Researcher: This site on a WYL domain-containing protein from Sphingomonadales mixes greasy side chains with polar ones across helix, strands and loops. How does a nanobody cover the first kind without leaving the second short of hydrogen bonds?

The target: MSTNQLLLEAIALKKCVTAVYNGVAMKLAPHVLYTKNNALFIDAITLEKHGEPPREKKLGAFHLQGLNDLQITDSHFEIDELFEPEAEKYEGAALFKISA

The starting nanobody: QVQLQESGGGLVQAGGSLRLSCTTSGFTSSIFRLSWFRQAPGEEREFVGAIIPIVGRTDYADSVKGRFTISRDNAKNTFYLQMNSLKTEDTAVYYCAALDPNNLVPFRSEDLQYWGQGTQVTVSS

Computed backbone of the complex, before any changes:
Amino acid sequence: MSTNQLLLEAIALKKCVTAVYNGVAMKLAPHVLYTKNNALFIDAITLEKHGEPPREKKLGAFHLQGLNDLQITDSHFEIDELFEPEAEKYEGAALFKISA
Amino acid sequence: QVQLQESGGGLVQAGGSLRLSCTTSGFTSSIFRLSWFRQAPGEEREFVGAIIPIVGRTDYADSVKGRFTISRDNAKNTFYLQMNSLKTEDTAVYYCAALDPNNLVPFRSEDLQYWGQGTQVTVSS
């Protein structure tokens, strides 16, 4: 299963994923897959870093090429209010956005 | 070779029904999303609806909700657009488009989906 397929399924099913990003083990809630500068990104809430909740909740941008050991989990998440589906960054660039 | 072929278009009276087909071939993995679009002369291409098979979810434009239904057959090589209670404003060329996550080339929205060639639907009053 490709990284693209795994992330699209996770967004569609509202399932958390785990990955290693820049050497950091993370649990993520992906909200959107989109293009930026001819590369694929997700915007996701980081739920855990090194198995612990982060100090500050944020919707971060993750380059798909930097997501190693990506796995979909059985844990679900709800759409986070930090996600703005109509943000200009996604206009004409989003392949798939999370929805209710 | 990935291919999408629409069929089932034609002339129908207002209030009538028509079923369009989108036959898919050459895909080696499951299609993530199958979408229907339409374009009337002098207008921009308009989203009609989509199906995401993994969740069984369908989404529709407000202009067609309650009248149009997207489905797939048991063979999973054909998707349908059932159009009921047709109106003259439904007259357009109808296209299907498929998002295949394993074949995203190049990274631009128009180039990230496979498109069929279209089928004409004409609704007369």

Modeller: Every structure and effect on binding here is a computed judgment from a structure prediction model, not a measurement. Numbering is sequential along each chain, not an antibody scheme, and all mutations are in the nanobody.

Researcher: Take V55D+P101V+N103D. In CDR2, Val55 rests on target Ala12 and Leu13. In CDR3, Pro101 meets target Asn4, Gln5 and Leu8, while Asn103 has no steady partner.

Modeller: It ranks better and becomes the working design. Val101 keeps proline's contacts, including a backbone hydrogen bond to target Asn4. The pose shifts: Asp55 meets target Phe96, binder Ile54 gains target Leu8 and Ala12, and binder Ser30 bonds to target Gln5. This seating may outweigh the contacts lost, though no single mutation can take credit.

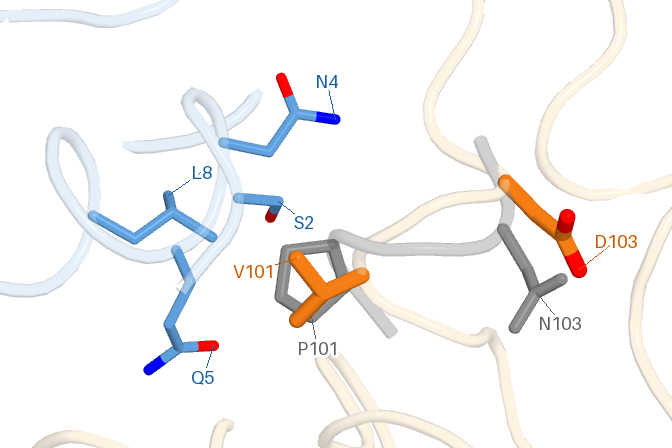
P101V and N103D near target Asn4, Gln5 and Leu8, with old side chains gray, new ones orange and target residues blue. These views use one predicted model apiece and draw its polar contacts as dashes; the discussion ignores those that don't recur across predictions.

Researcher: And I54Y+D55Y+R57Y? All three CDR2 residues touch target Phe96, and Arg57 bonds to the backbone of target Lys97.

Modeller: Predicted affinity is far lower, and no reliable pose emerges. Three large rings may overcrowd this patch.

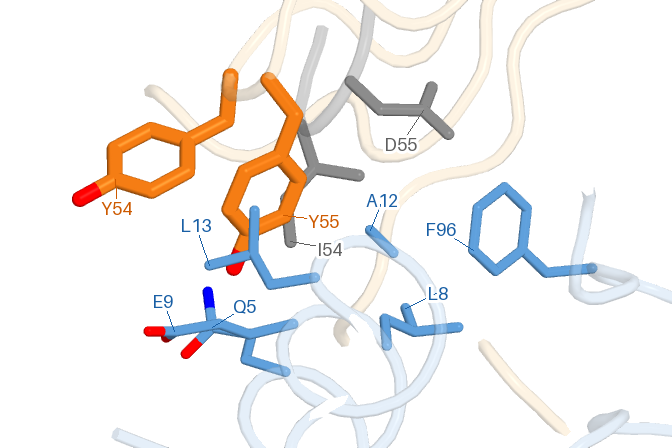
D55Y and I54Y near target Leu8, Ala12 and Phe96.

Researcher: What about D55N+P106A+F107Y? Asp55 touches target Phe96, Pro106 covers target Thr35, Asn38, Ala39 and Leu40, and Phe107 grazes that asparagine.

Modeller: The calculation strongly disfavors it. Tyr107 settles against target Asn38, but Ala106 disengages and Asn55 only brushes the helix. The lost packing probably outweighs the gain.

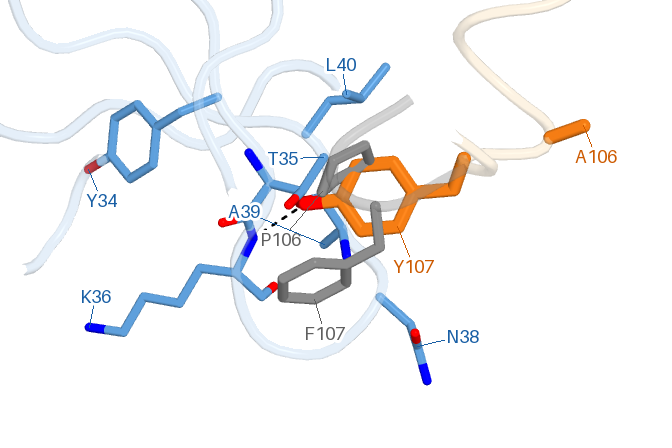
P106A and F107Y near target Thr35, Asn38 and Leu40, with the old binder laid onto the new pose.

Researcher: Consider S30T+F32Y+P106T. In CDR1, Ser30 bonds to target Gln5 and Phe32 lies against target Leu8 and Phe96; Pro106 covers the target's Thr35 patch.

Modeller: It underperforms in silico. Tyr32 trades target Phe96 for a bond to the backbone of target Leu95, Thr30 loses serine's bond, and Thr106 hardly reaches its patch. The new bond seems insufficient compensation.

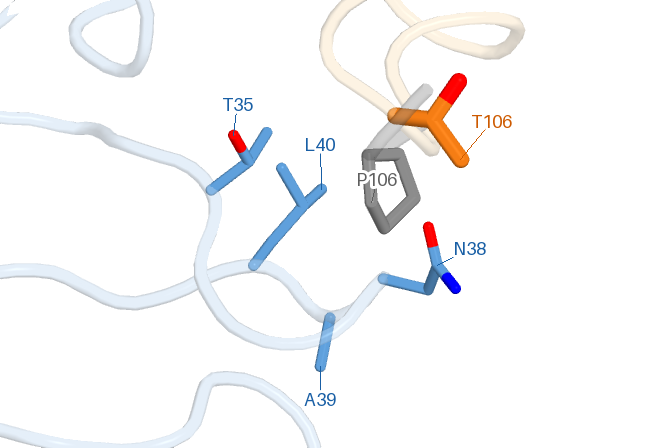
P106T near target Thr35, Asn38, Ala39 and Leu40.

Researcher: How about V101E+N102T+L104F? Val101 sits on the target helix, Asn102 bonds to target Ser2, and Leu104 skims target Asn4, Leu8, Leu33 and Leu40.

Modeller: It ranks far worse, with no dependable placement. A carboxylate beside target Leu8 could be costly to bury.

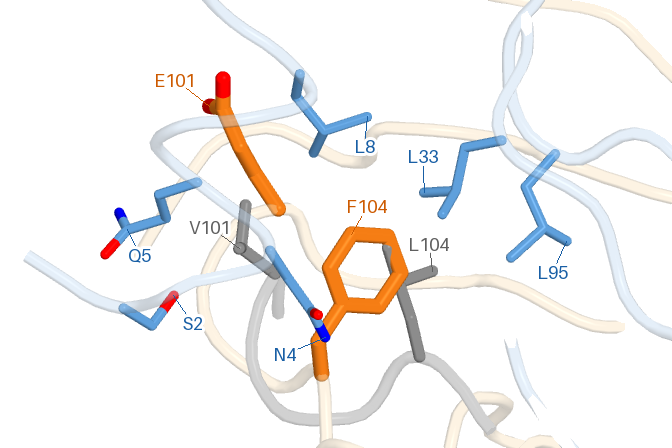
L104F and V101E near target Asn4, Leu8 and Leu33.

Researcher: And S30A+I54M+P106A? Ser30 bonds to target Gln5, Ile54 spans target Leu8, Glu9, Ala12 and Phe96, and Pro106 covers the target's Thr35 patch.

Modeller: This is expected to be a weaker binder. Ala30 lacks the bonding hydroxyl, Met54 misses target Phe96, and Ala106 loses contact. Any of these could contribute.

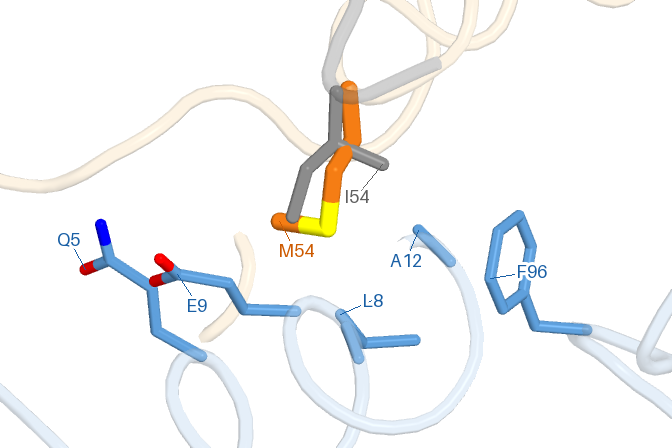
I54M near target Leu8, Glu9, Ala12 and Phe96.

Researcher: What of D55K+V105W+F107Y? Asp55 touches target Phe96, while Val105 and Phe107 just reach target Leu40 and Asn38, respectively.

Modeller: It is heavily disfavored by the calculation, and its pose is uncertain. Charge reversal or added bulk might be responsible.

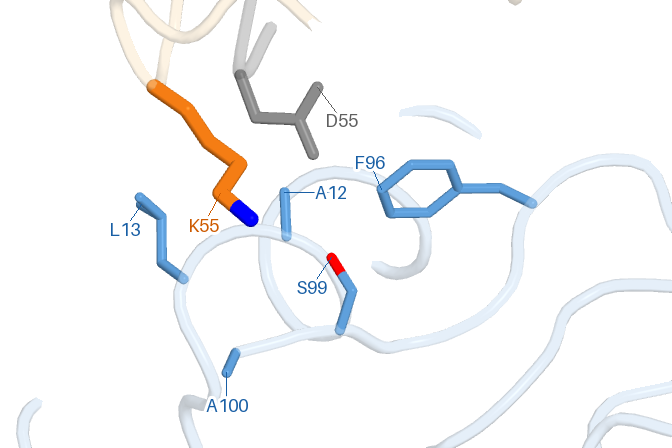
D55K near target Ala12, Leu13 and Phe96.

Researcher: Take P53A+P106G+F107R. Pro53 has no steady contact, Pro106 covers the target's Thr35 patch, and Phe107 grazes its edge.

Modeller: Predicted affinity is much lower. The pose shifts, Gly106 and Arg107 make only glancing contact, and binder Ile54 leaves target Leu8 and Ala12. Uncovering the patch with nothing to replace proline may unseat the nanobody.

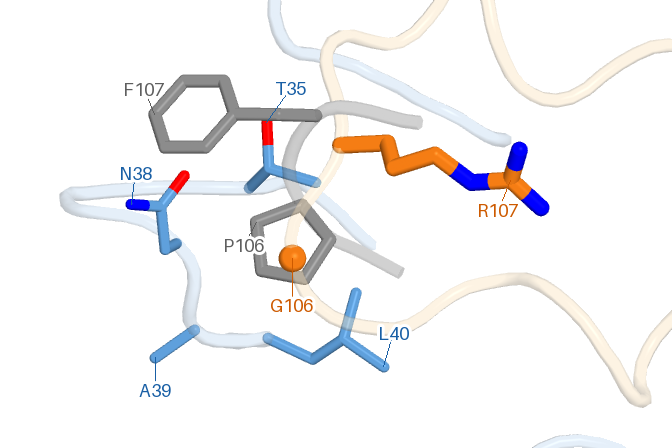
P106G and F107R near target Thr35, Asn38 and Leu40.

Researcher: And F32L+I52L+R57L, whose original residues all lean on target Phe96?

Modeller: That mutant underperforms badly in silico and has no trustworthy pose. Leucine is greasy too, so shape or arginine's hydrogen bonding probably matters here.

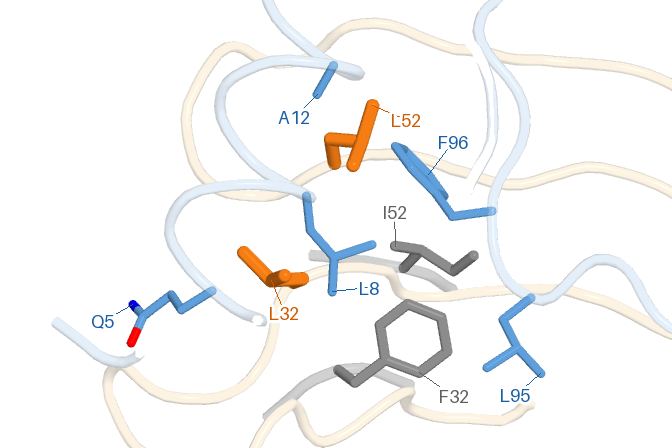
F32L and I52L near target Leu8, Leu95 and Phe96.

Researcher: Consider N102D+V105L+Q113K. Asn102 bonds to target Ser2, Val105 just reaches target Leu40, and Gln113 has no steady partner.

Modeller: It outperforms the working design in silico and replaces it. Asp102 keeps the bond and Lys113 stays unengaged. Leu105 covers target Thr35, Asn38, Ala39 and Leu40 as binder Pro106 withdraws, and binder Phe32 and Leu104 gain target Leu95. Leucine's longer reach plausibly helps, though its effect is not isolated.

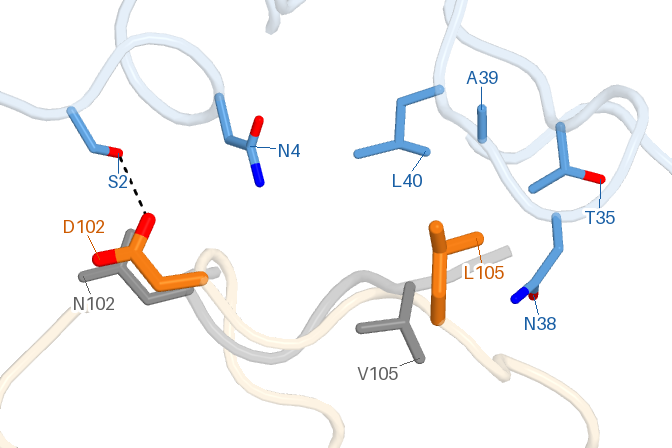
V105L and N102D near target Ser2, Thr35 and Leu40.

Researcher: What about D102L+L104F+F107L? Asp102 bonds to target Ser2, Leu104 meets target Asn4, Leu40 and Leu95, and Phe107 now touches target Leu95.

Modeller: It ranks much worse. Phe104 adds target Leu33, but Leu102 cannot make the side-chain bond and Leu107 loses contact. Together the changes probably loosen CDR3's fit.

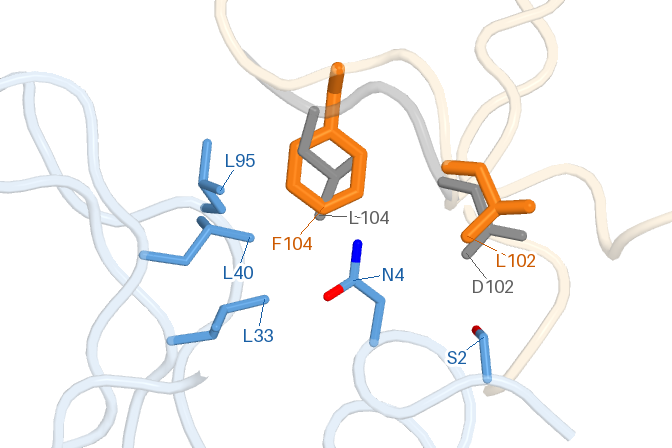
L104F and D102L near target Ser2, Leu33 and Leu95.

Researcher: And R57E+L105S+F107D? Arg57 touches target Phe96 and bonds to target Lys97 and Ser99, Leu105 covers the target's Thr35 patch, and Phe107 meets target Leu95.

Modeller: A far weaker binder is expected. Glu57 disengages, Ser105 and Asp107 scarcely make contact, and binder Phe32 and Leu104 lose target Leu95. Small or acidic replacements seem poorly suited to these largely nonpolar surfaces.

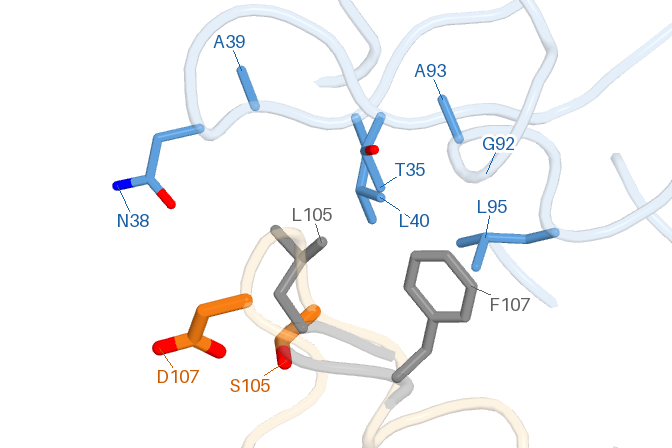
L105S and F107D near target Thr35, Leu40 and Leu95.

Researcher: How does F32R+D102R+F107E fare? Both phenylalanines touch target Leu95, and Asp102 bonds to target Ser2.

Modeller: The calculation sharply disfavors it and gives no settled pose. Stripping water from charges where rings once lay is probably expensive.

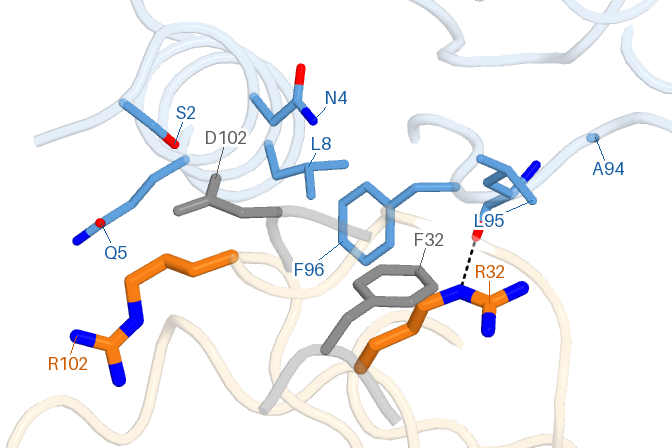
F32R and D102R near target Ser2, Leu8 and Phe96.

Researcher: Take I52V+I54N+R57M. All three original residues contact target Phe96, with Ile54 also on the helix.

Modeller: It ranks far worse, and its placement is unclear. It plausibly sacrifices both nonpolar packing and arginine's hydrogen bonds.

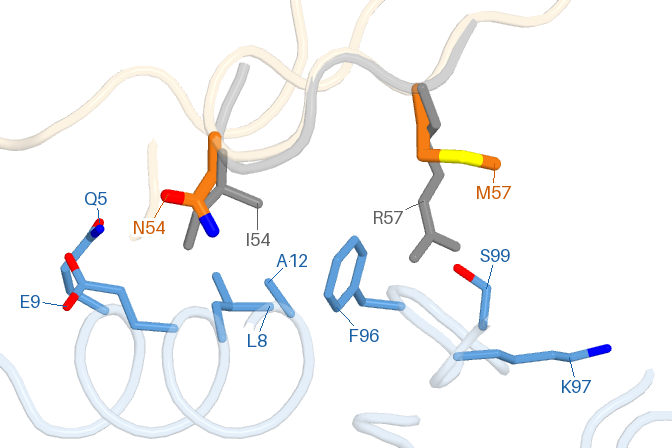
I54N and R57M near target Leu8, Phe96 and Lys97, with the mutant laid onto the earlier pose.

Researcher: And I54M+D102L+L105M? Ile54 bridges the target's helix and Phe96, Asp102 bonds to target Ser2, and Leu105 covers the target's Thr35 patch.

Modeller: Predicted affinity is far lower. Met105 keeps the patch, but Met54 misses target Phe96 and Leu102 loses the bond. These modest changes don't fully explain so large a drop.

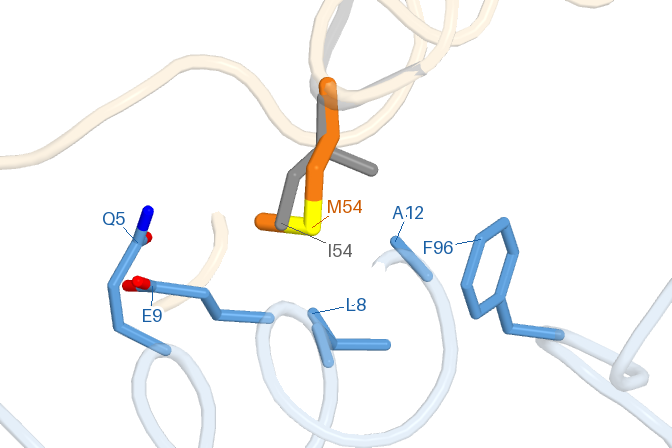
I54M near target Leu8, Ala12 and Phe96.

Researcher: What about P53V+D100S+P106G? None of these positions now has a steady target contact.

Modeller: The calculation favors it, making it the working design. The new residues stay unengaged, but binder Leu104 gains target Leu33 and binder Arg108 bonds to the backbone of target Gly92, while binder Asp102 releases target Ser2. The effect may come through loop shape, with Pro106 perhaps dispensable once binder Leu105 covers its former patch.

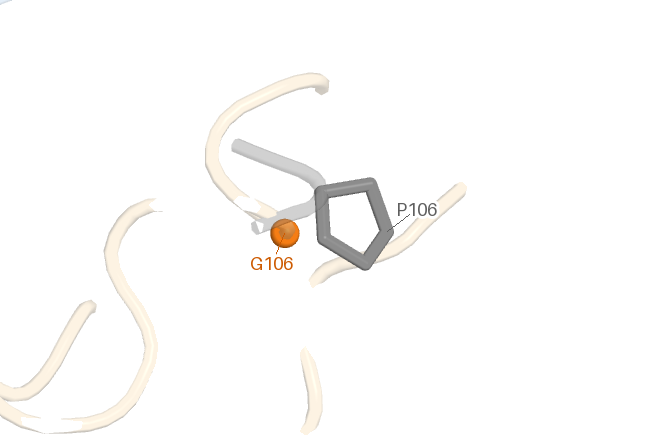
P106G, with no target residue close enough to draw.

Researcher: Consider F32M+I54M+L105W. Phe32 and Ile54 share target Leu8 and Phe96, and Leu105 covers the target's Thr35 patch.

Modeller: It underperforms severely in silico, without a credible pose. Flexible methionines may fit less snugly, and tryptophan may be too large.

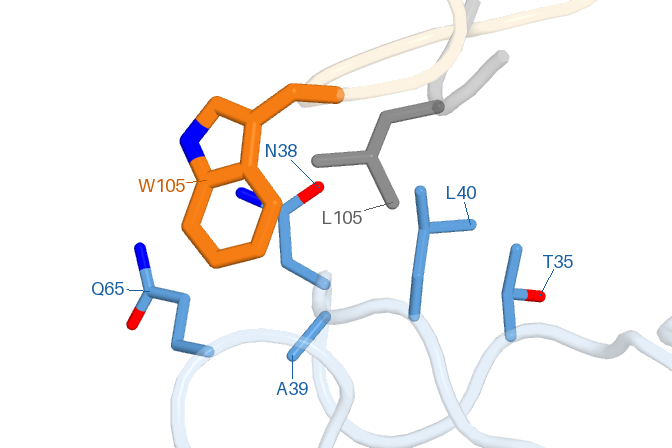
L105W near target Thr35, Leu40 and Gln65, with the mutant laid onto the earlier pose.

Researcher: Which design is best overall?

Modeller: The one carrying V55D+P101V+N103D, N102D+V105L+Q113K and P53V+D100S+P106G. It ranks far better than the start, with a confidently predicted interface.

Its sequence: QVQLQESGGGLVQAGGSLRLSCTTSGFTSSIFRLSWFRQAPGEEREFVGAIIVIDGRTDYADSVKGRFTISRDNAKNTFYLQMNSLKTEDTAVYYCAALSVDDLLGFRSEDLKYWGQGTQVTVSS

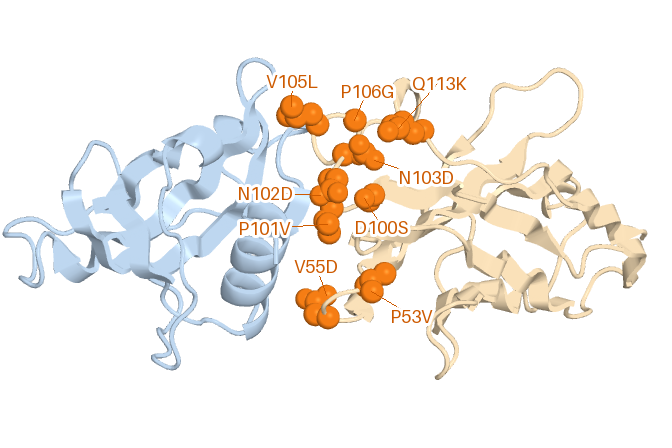
The final complex, target pale blue and binder pale orange, with side chains that differ from the start as orange spheres.

Researcher: What does this target want from a binder?

Modeller: The predictions favor a closely fitted nonpolar core with hydrogen bonds at its rim. Around target Leu8 and Phe96, that means the binder's aromatic Phe32 and branched Ile52 and Ile54, flanked by Asp55 and by Arg57, which reaches the backbone of target Lys97. In CDR3, they favor Val101 bonding through its backbone to target Asn4, Leu104 among the target's strand leucines, Leu105 over the target's Thr35 patch, Phe107 on target Leu95, and Arg108 bonding to target Gly92.

They disfavor mutants with charges at binder positions 32, 101 or 107, tyrosines crowded into CDR2, tryptophan at 105, or replacements for Phe32, Ile54 or Arg57. Because the mutations come in groups, each single-position preference remains an inference.